Researcher: The target is a DUF982 domain-containing protein from Mesorhizobium.

Target sequence: MSLLWFSPNVPVRTEVGHRYNCNNVQGAITELLKWSKRGRNSQIAADLCLDALDHKVRPEVLRDAFREAAAEQGVLHAMAPACCAA

Starting minibinder: MSLLERYYNRYKSLVKETLSPGEAERVLKFAEKLYEAVKELAEEQGLSEEEAVKLLKGALNNIGDEDVFEEFSEEEREEIERKLDEIKERILN

Here is the predicted structure of the unmutated complex.
């Protein structure tokens, strides 16, 4: 099974506190499965993972749902730092 | 025995045959969590046996995240990754 890559990555905090810059559907499945509480957004992301694995949706559709699920879990890191270059 | 359980049992057997006992124990510690989570998710969302196996295949195909490798040196990680790639080719095809 080939990895289904997506970009930009989704930076999440793992169970051990490390930063993981998730960039593929299979990696998102692994993180989603590790969460102890799966809310509505996690359920949506799980369904989209199956659709992406079946090539019914682009990996980026799954990525967006995974980001919302990670935010729901409170493990989403900031995608870009606040920049004073304004 | 469910299709998911049969698939996972074959994965466990291949891991134990390919990795040293210490390496296999550590890999299977993470793999077991993924397997149990897939079972739970399949029940929660009414997934078919085929859908559950597909999720497990996806998760096992990426078993090499930071959690698995935290306990290993860089050299150990490379060797384990080669062995896991061999297992993946035997079971994910």
């Amino acid at each position: 099974m080939s990895l289904l890559w997506f970009s930009p990555n989704v930076p999440v905090r793992t169970e051990v506190g490390h930063r993981y810059n998730c960039n593929n559907v299979q990696g998102a499945i692994t993180e989603l499965l590790k969460w102890s509480k799966r809310g509505r957004n996690s359920q949506i992301a799980a369904d989209l993972c199956l659709d992406a694995l079946d090539h019914k949706v682009r990996p980026e559709v799954l990525r967006d749902a995974f980001r919302e699920a990670a935010a729901e879990q409170g493990v989403l890191h900031a995608m870009a730092p606040a920049c004073c270059a304004a | 025995m469910s299709l998911l359980e049969r698939y996972y049992n074959r994965y466990k057997s291949l891991v134990k045959e390919t990795l040293s006992p210490g390496e296999a124990e550590r890999v299977l510690k993470f793999a077991e969590k993924l397997y149990e989570a897939v079972k739970e998710l399949a029940e929660e969302q009414g997934l078919s046996e085929e859908e559950a196996v597909k999720l497990l295949k996806g998760a096992l195909n990426n078993i090499g995240d930071e959690d698995v490798f935290e306990e290993f040196s860089e050299e150990e990680r490379e060797e384990i990754e080669r062995k896991l790639d061999e297992i993946k080719e035997r079971i994910l095809n």

Modeller: All structures and binding effects here are computed, and none is measured.

Researcher: What does L34F+E40F+Q45E do? Binder Leu34 packs on target Thr30 and Leu33, Glu40 pairs with target Arg38, and Gln45 hydrogen-bonds to target Gln43 and Asp47.

Modeller: It is predicted to diminish binding sharply, leaving no reliable pose. Losing a salt bridge and placing a carboxylate near target Asp47 could both hurt.

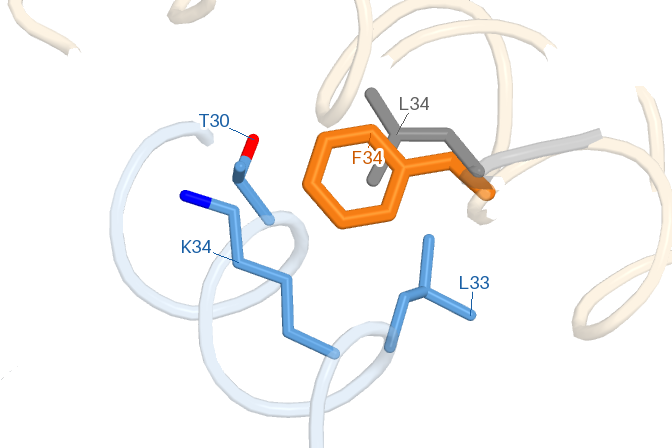
L34F overlaid on the earlier pose near target Thr30 and Leu33, with the old side chain gray, the new orange and target residues blue. The close-ups each come from a single predicted structure, whose polar contacts are dashed; the text goes by what most predictions agree on, which may be fewer bonds.

Researcher: And E40Q+L55K+N61Q? Besides Glu40, this replaces binder Leu55, against target Ile29 and Leu50, and Asn61, bonded to target Met1's backbone.

Modeller: The modelled interface deteriorates severely, with no dependable placement. Lysine probably suits that hydrophobic patch poorly.

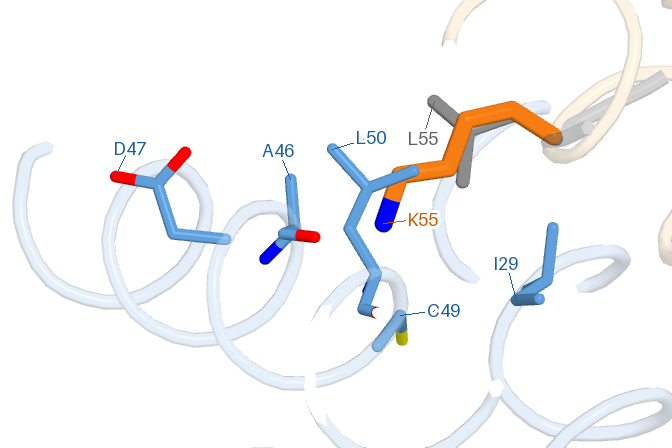
L55K overlaid on the earlier pose near target Ile29 and Leu50.

Researcher: What about E51F+D65Y+E66Y? Binder Glu51 rests on target Leu50, Asp65 pairs with target Lys34 but lies near Glu31, and Glu66 has no steady partner.

Modeller: This is predicted to be strongly deleterious. Without a trustworthy pose, the cause is unclear.

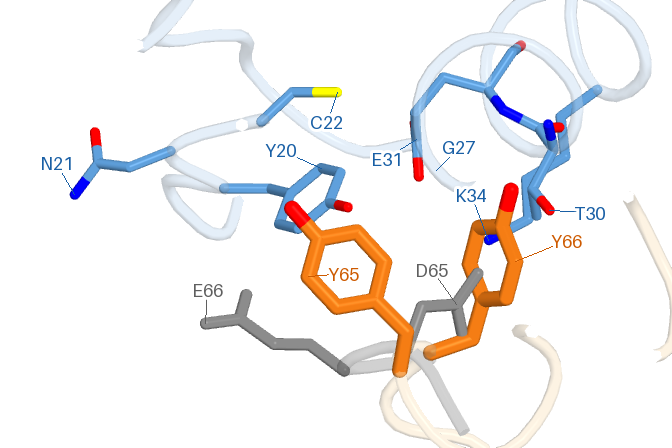
D65Y+E66Y overlaid on the earlier pose near target Thr30, Glu31 and Lys34.

Researcher: Take V38Y+E40W+E66T. Binder Val38 touches target Leu33, Glu40 pairs with target Arg38, and Glu66 is free.

Modeller: Predicted binding diminishes greatly, and the pose is uncertain. Two large rings may crowd the binder's second helix against the target.

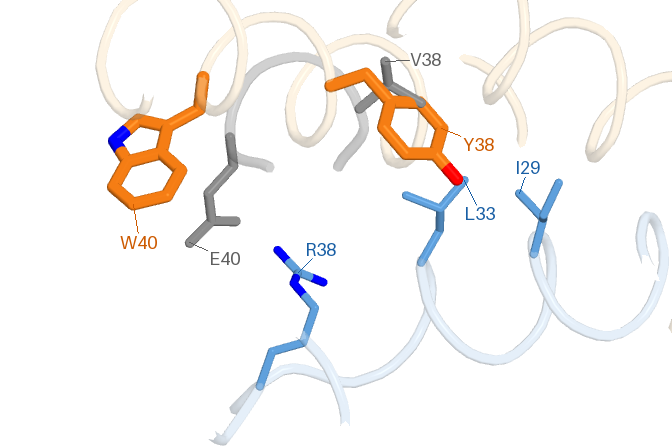
V38Y+E40W overlaid on the earlier pose near target Leu33 and Arg38.

Researcher: How does E44F+L47K+E51Y fare? Binder Glu44 also pairs with target Arg38, while Leu47 and Glu51 touch target Leu50.

Modeller: The modelled interface deteriorates badly, with no convincing arrangement. Removing a charge pair and a hydrophobic contact together may be too costly.

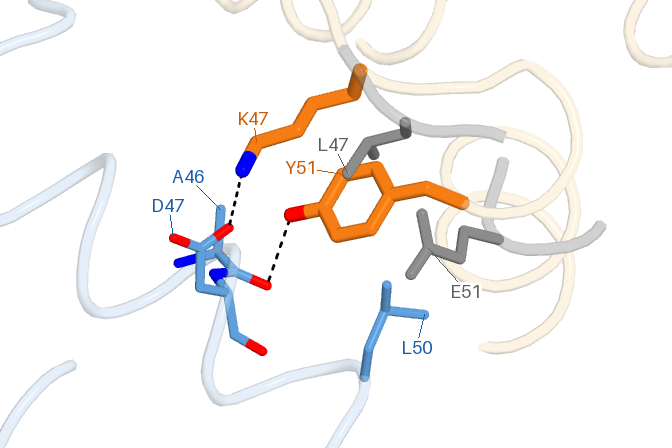
L47K+E51Y near target Ala46, Asp47 and Leu50.

Researcher: And Q45S+L55Y? Binder Gln45 bonds to target Gln43 and Asp47, and Leu55 covers target Ile29 and Leu50.

Modeller: It is predicted to diminish binding. Tyr55 adds target Leu33 and Ala46, bonding to the latter's backbone, but Ser45 holds nothing steadily, and binder Glu40, Leu41 and Leu47 lose contacts. The ring may displace its neighbours, or serine may be too short.

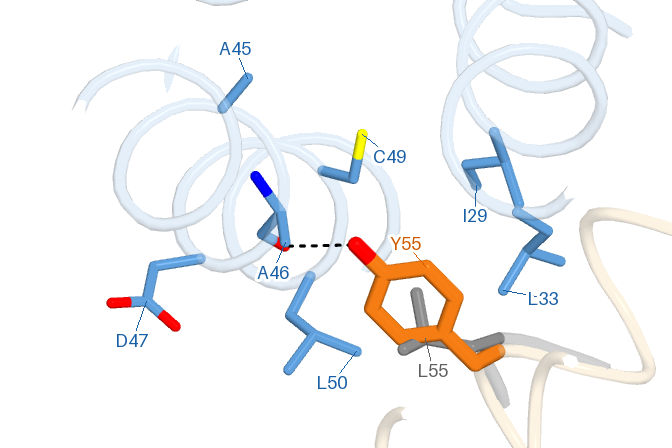
L55Y among target Ile29, Leu33, Ala46 and Leu50.

Researcher: What of A37W+A59Q? Binder Ala37 sits against target Leu33, and Ala59's backbone bonds to target Thr30.

Modeller: The pair is predicted to be highly deleterious, with no credible pose. These close approaches may need small side chains.

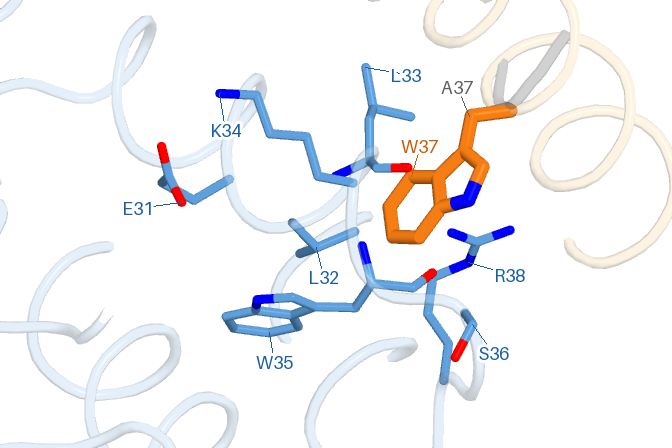
A37W overlaid on the earlier pose near target Leu33, Lys34 and Arg38.

Researcher: Consider F30E+D65Y+K88E. Binder Phe30 and Lys88 lack steady partners, and Asp65 lies by target Glu31 and Lys34.

Modeller: This is predicted to boost binding and becomes the best design so far. Glu30 takes over pairing with target Lys34, Tyr65 packs on target Leu3, and Glu88 bonds to target Met1's backbone. Binder Asn62 gains a hydrogen bond to target Thr30, and Leu41 shifts from target Ala46 to Leu33, though Glu40's salt bridge and Gln45's backbone bond go. Relieving repulsion from target Glu31 while keeping Lys34 paired plausibly helps, but no substitution is isolated.

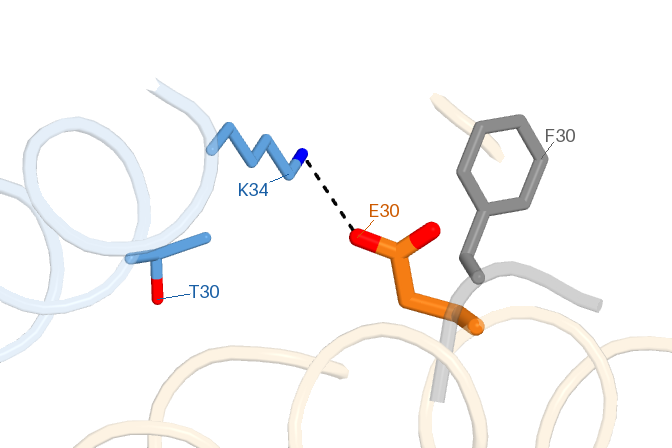
F30E beside target Thr30 and Lys34.

Researcher: What does N61Q+N62F+E66K do to that design? Binder Asn61 bonds to target Met1 and Gln26, Asn62 to target Thr30, and Glu66 grazes target Thr30 and Lys34.

Modeller: It is predicted to be neutral and is not kept. Phe62 spreads onto target Tyr20 and Asn24, but hydrogen bonds to target Met1 and Thr30 vanish, and Lys66 approaches target Lys34. Packing gains and polar losses may cancel.

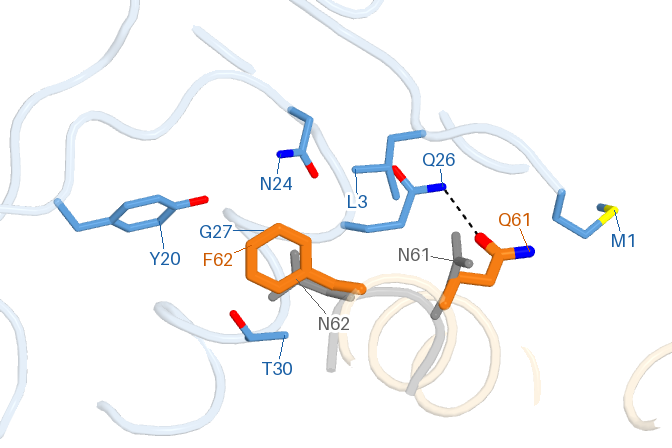
N61Q+N62F near target Met1, Tyr20, Gln26 and Thr30.

Researcher: And L47F+G58D? Binder Leu47 brushes target Leu50, and Gly58 skims target Gln26 and Ile29.

Modeller: The modelled interface deteriorates markedly. Phe47 packs on target Leu50 and Asp58 on target Gln26 and Leu53, but binder Glu44 loses its salt bridge and Asn61 its backbone bond. A charge wedged where glycine sat may shift the binder.

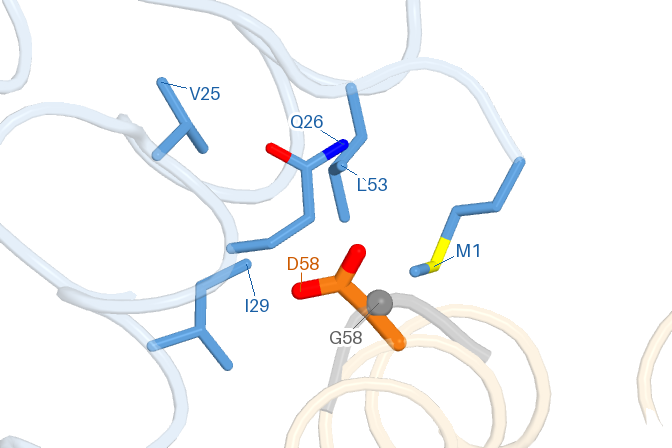
G58D among target Gln26, Ile29 and Leu53.

Researcher: What about N61S+E71G? Binder Asn61 bonds to target Met1 and Gln26, and loop residue Glu71 has no steady contact.

Modeller: This is predicted to be beneficial, and both substitutions carry forward. Ser61 only grazes the target and Gly71 stays clear, yet binder Lys33 now pairs with target Glu15, and Gln45 regains target Gln43's backbone. The binder may settle differently, since the changed residues' contacts don't explain the gain.

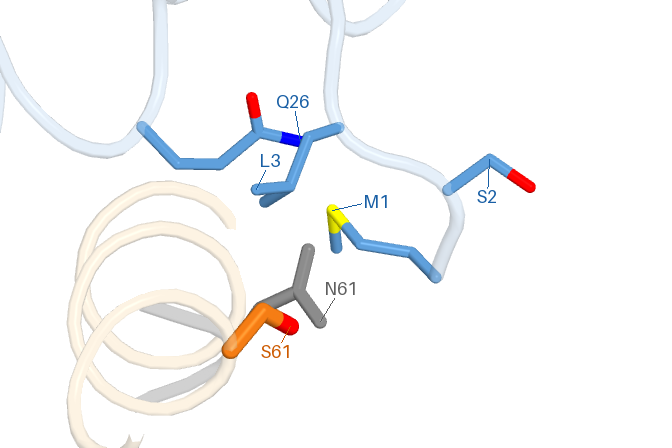
N61S near target Met1, Leu3 and Gln26.

Researcher: Then L34F+E88F? Binder Leu34 packs on target Leu33, and Glu88 holds target Met1.

Modeller: Binding is predicted to diminish. Phe34 adds target Thr30 and Lys34, but Phe88 lets go of Met1, and binder Lys33 and Leu41 lose their contacts. The extra packing apparently cannot compensate.

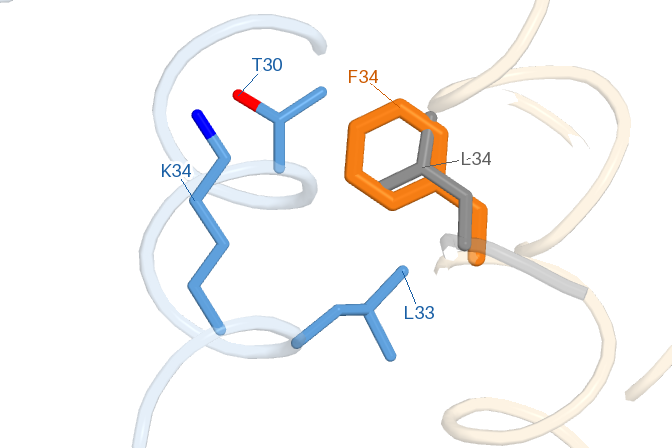
L34F against target Thr30, Leu33 and Lys34.

Researcher: How about L19P+K57M+S61Y? Binder Leu19 lies in a loop off the interface, Lys57 touches target Met1, and Ser61 skims target Met1, Leu3 and Gln26.

Modeller: The modelled interface deteriorates drastically, leaving the pose in doubt. Tyrosine might not fit, or proline might distort the loop.

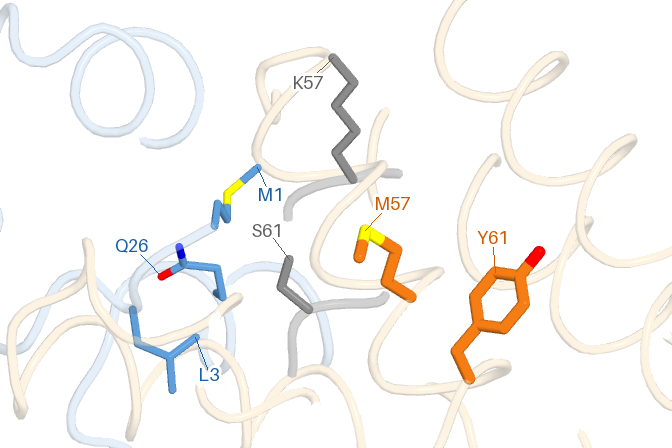
K57M+S61Y overlaid on the earlier pose near target Met1, Leu3 and Gln26.

Researcher: And L34E+L55F+E88Y? Binder Leu34 meets target Leu33, Leu55 target Ile29 and Leu50, and Glu88 target Met1.

Modeller: It is predicted to be severely deleterious, with no settled placement. Charge against a leucine, added bulk and removal of a hydrogen-bonding carboxylate are all suspects.

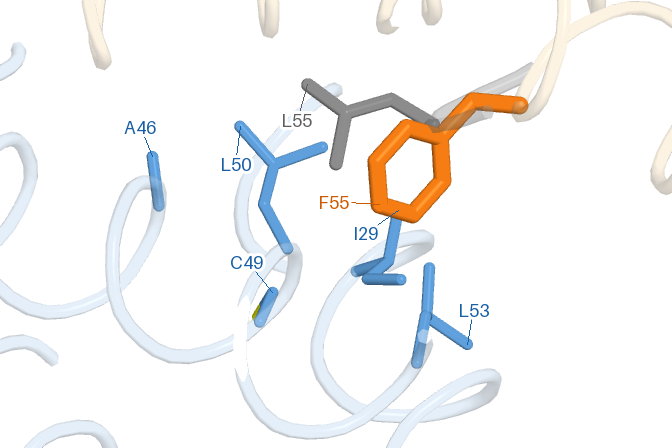
L55F overlaid on the earlier pose near target Ile29, Leu50 and Leu53.

Researcher: What does L41T+S61V+N62M give? Binder Leu41 packs on target Leu33 and Arg38, Ser61 makes glancing contacts, and Asn62 bonds to target Thr30.

Modeller: Predicted binding diminishes steeply. Thr41 hardly reaches its partners, Val61 brushes target Leu3, Met62 packs without the hydrogen bond, and binder Lys33's salt bridge disappears. Thinner hydrophobic cover probably contributes.

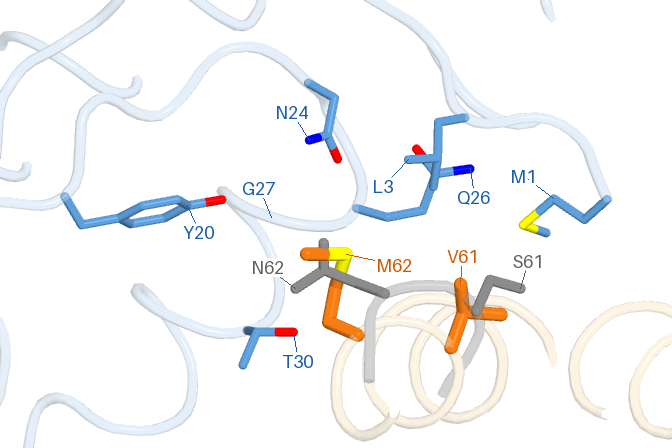
S61V+N62M near target Leu3, Gln26 and Thr30.

Researcher: And Y65Q+D67E? Binder Tyr65 rests on target Leu3, and Asp67 grazes target His18.

Modeller: The modelled interface is about as good as before, so the best design so far stands. Gln65 still packs on target Leu3, and Glu67 skims target Val16 and His18, suggesting the ring is dispensable.

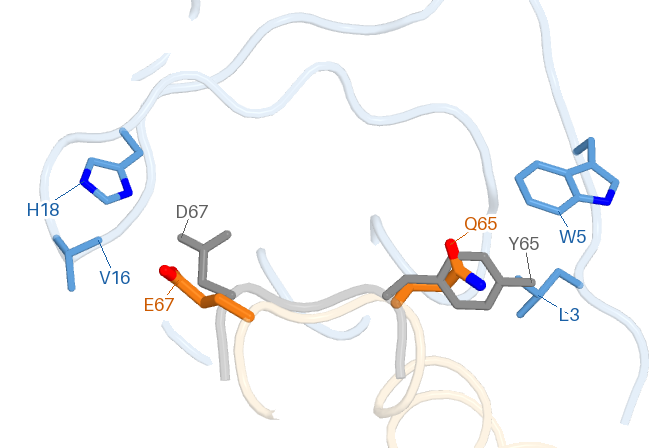
Y65Q+D67E near target Leu3, Val16 and His18.

Researcher: What of Q45H+K54R+D67Q? Binder Gln45 bonds to target Gln43, Lys54 lies across target Leu50 and Leu53 to pair with Asp54, and Asp67 grazes target His18.

Modeller: This is predicted to diminish binding greatly. His45 loses the hydrogen bond, Arg54 keeps the salt bridge but leaves both leucines, and Gln67 changes little. Preserving charge alone seems insufficient.

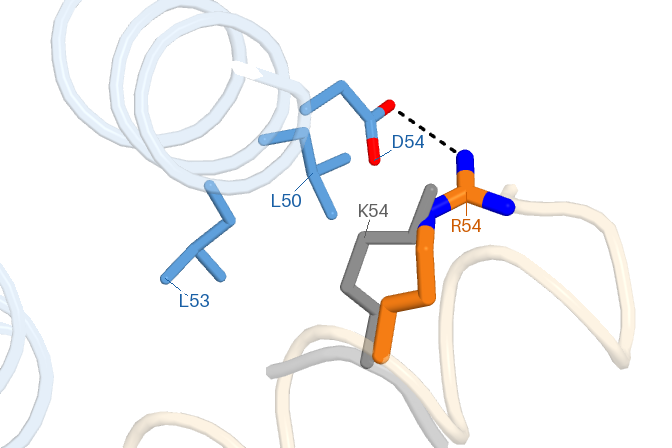
K54R beside target Leu50, Leu53 and Asp54.

Researcher: How does E23A+V38A+K57M fare? Binder Glu23 has no steady partner, Val38 touches target Leu33, and Lys57 target Met1.

Modeller: The modelled interface improves, and all three are kept. Ala23 stays clear, Ala38 only brushes target Leu33, and Met57 packs on target Met1. An uncharged neighbour may suit that methionine, though K57M also appeared in a much poorer variant, and the contacts leave the gain largely unexplained.

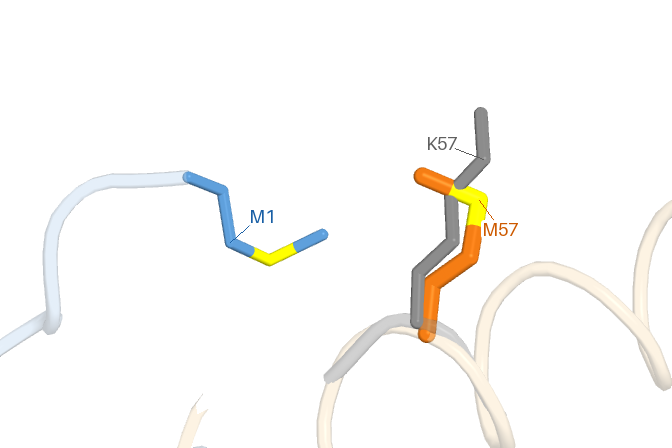
K57M against target Met1.

Researcher: Which design is best overall, and what does this target want?

Modeller: The best carries E23A+F30E+V38A+K57M+N61S+D65Y+E71G+K88E. It is predicted to bind far better than the start, with a confidently modelled interface.

Final sequence: MSLLERYYNRYKSLVKETLSPGAAERVLKEAEKLYEAAKELAEEQGLSEEEAVKLLMGALSNIGYEDVFEGFSEEEREEIERKLDEIEERILN

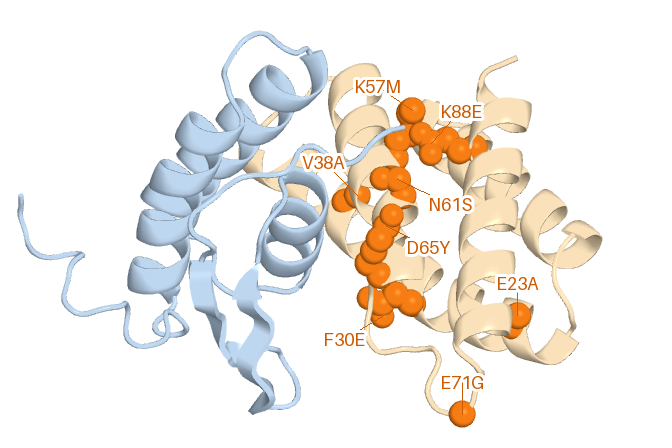
The final complex, with the target pale blue, the binder pale orange and side chains changed from the start as orange spheres.

The predictions favor a compact aliphatic core: binder Leu34, Ala37 and Leu41 around target Leu33, and Leu55 on target Ile29 and Leu50. Around it they favor complementary charges: binder Glu30 and Glu66 with target Lys34, Lys33 with target Glu15, Glu44 with target Arg38, and Lys54 with target Asp54, its chain also covering two leucines.

They also favor amides at binder positions 45 and 62, bonding to target Gln43, Asp47 and Thr30, and small residues at 38, 58 and 61. Binder Met57 and Glu88 hold target Met1, while an uncharged tyrosine or glutamine at 65 covers target Leu3.

Avoid large rings or charges in the core, and avoid trading polar anchors for more packing. Since substitutions always came in groups, each single-position preference remains an inference.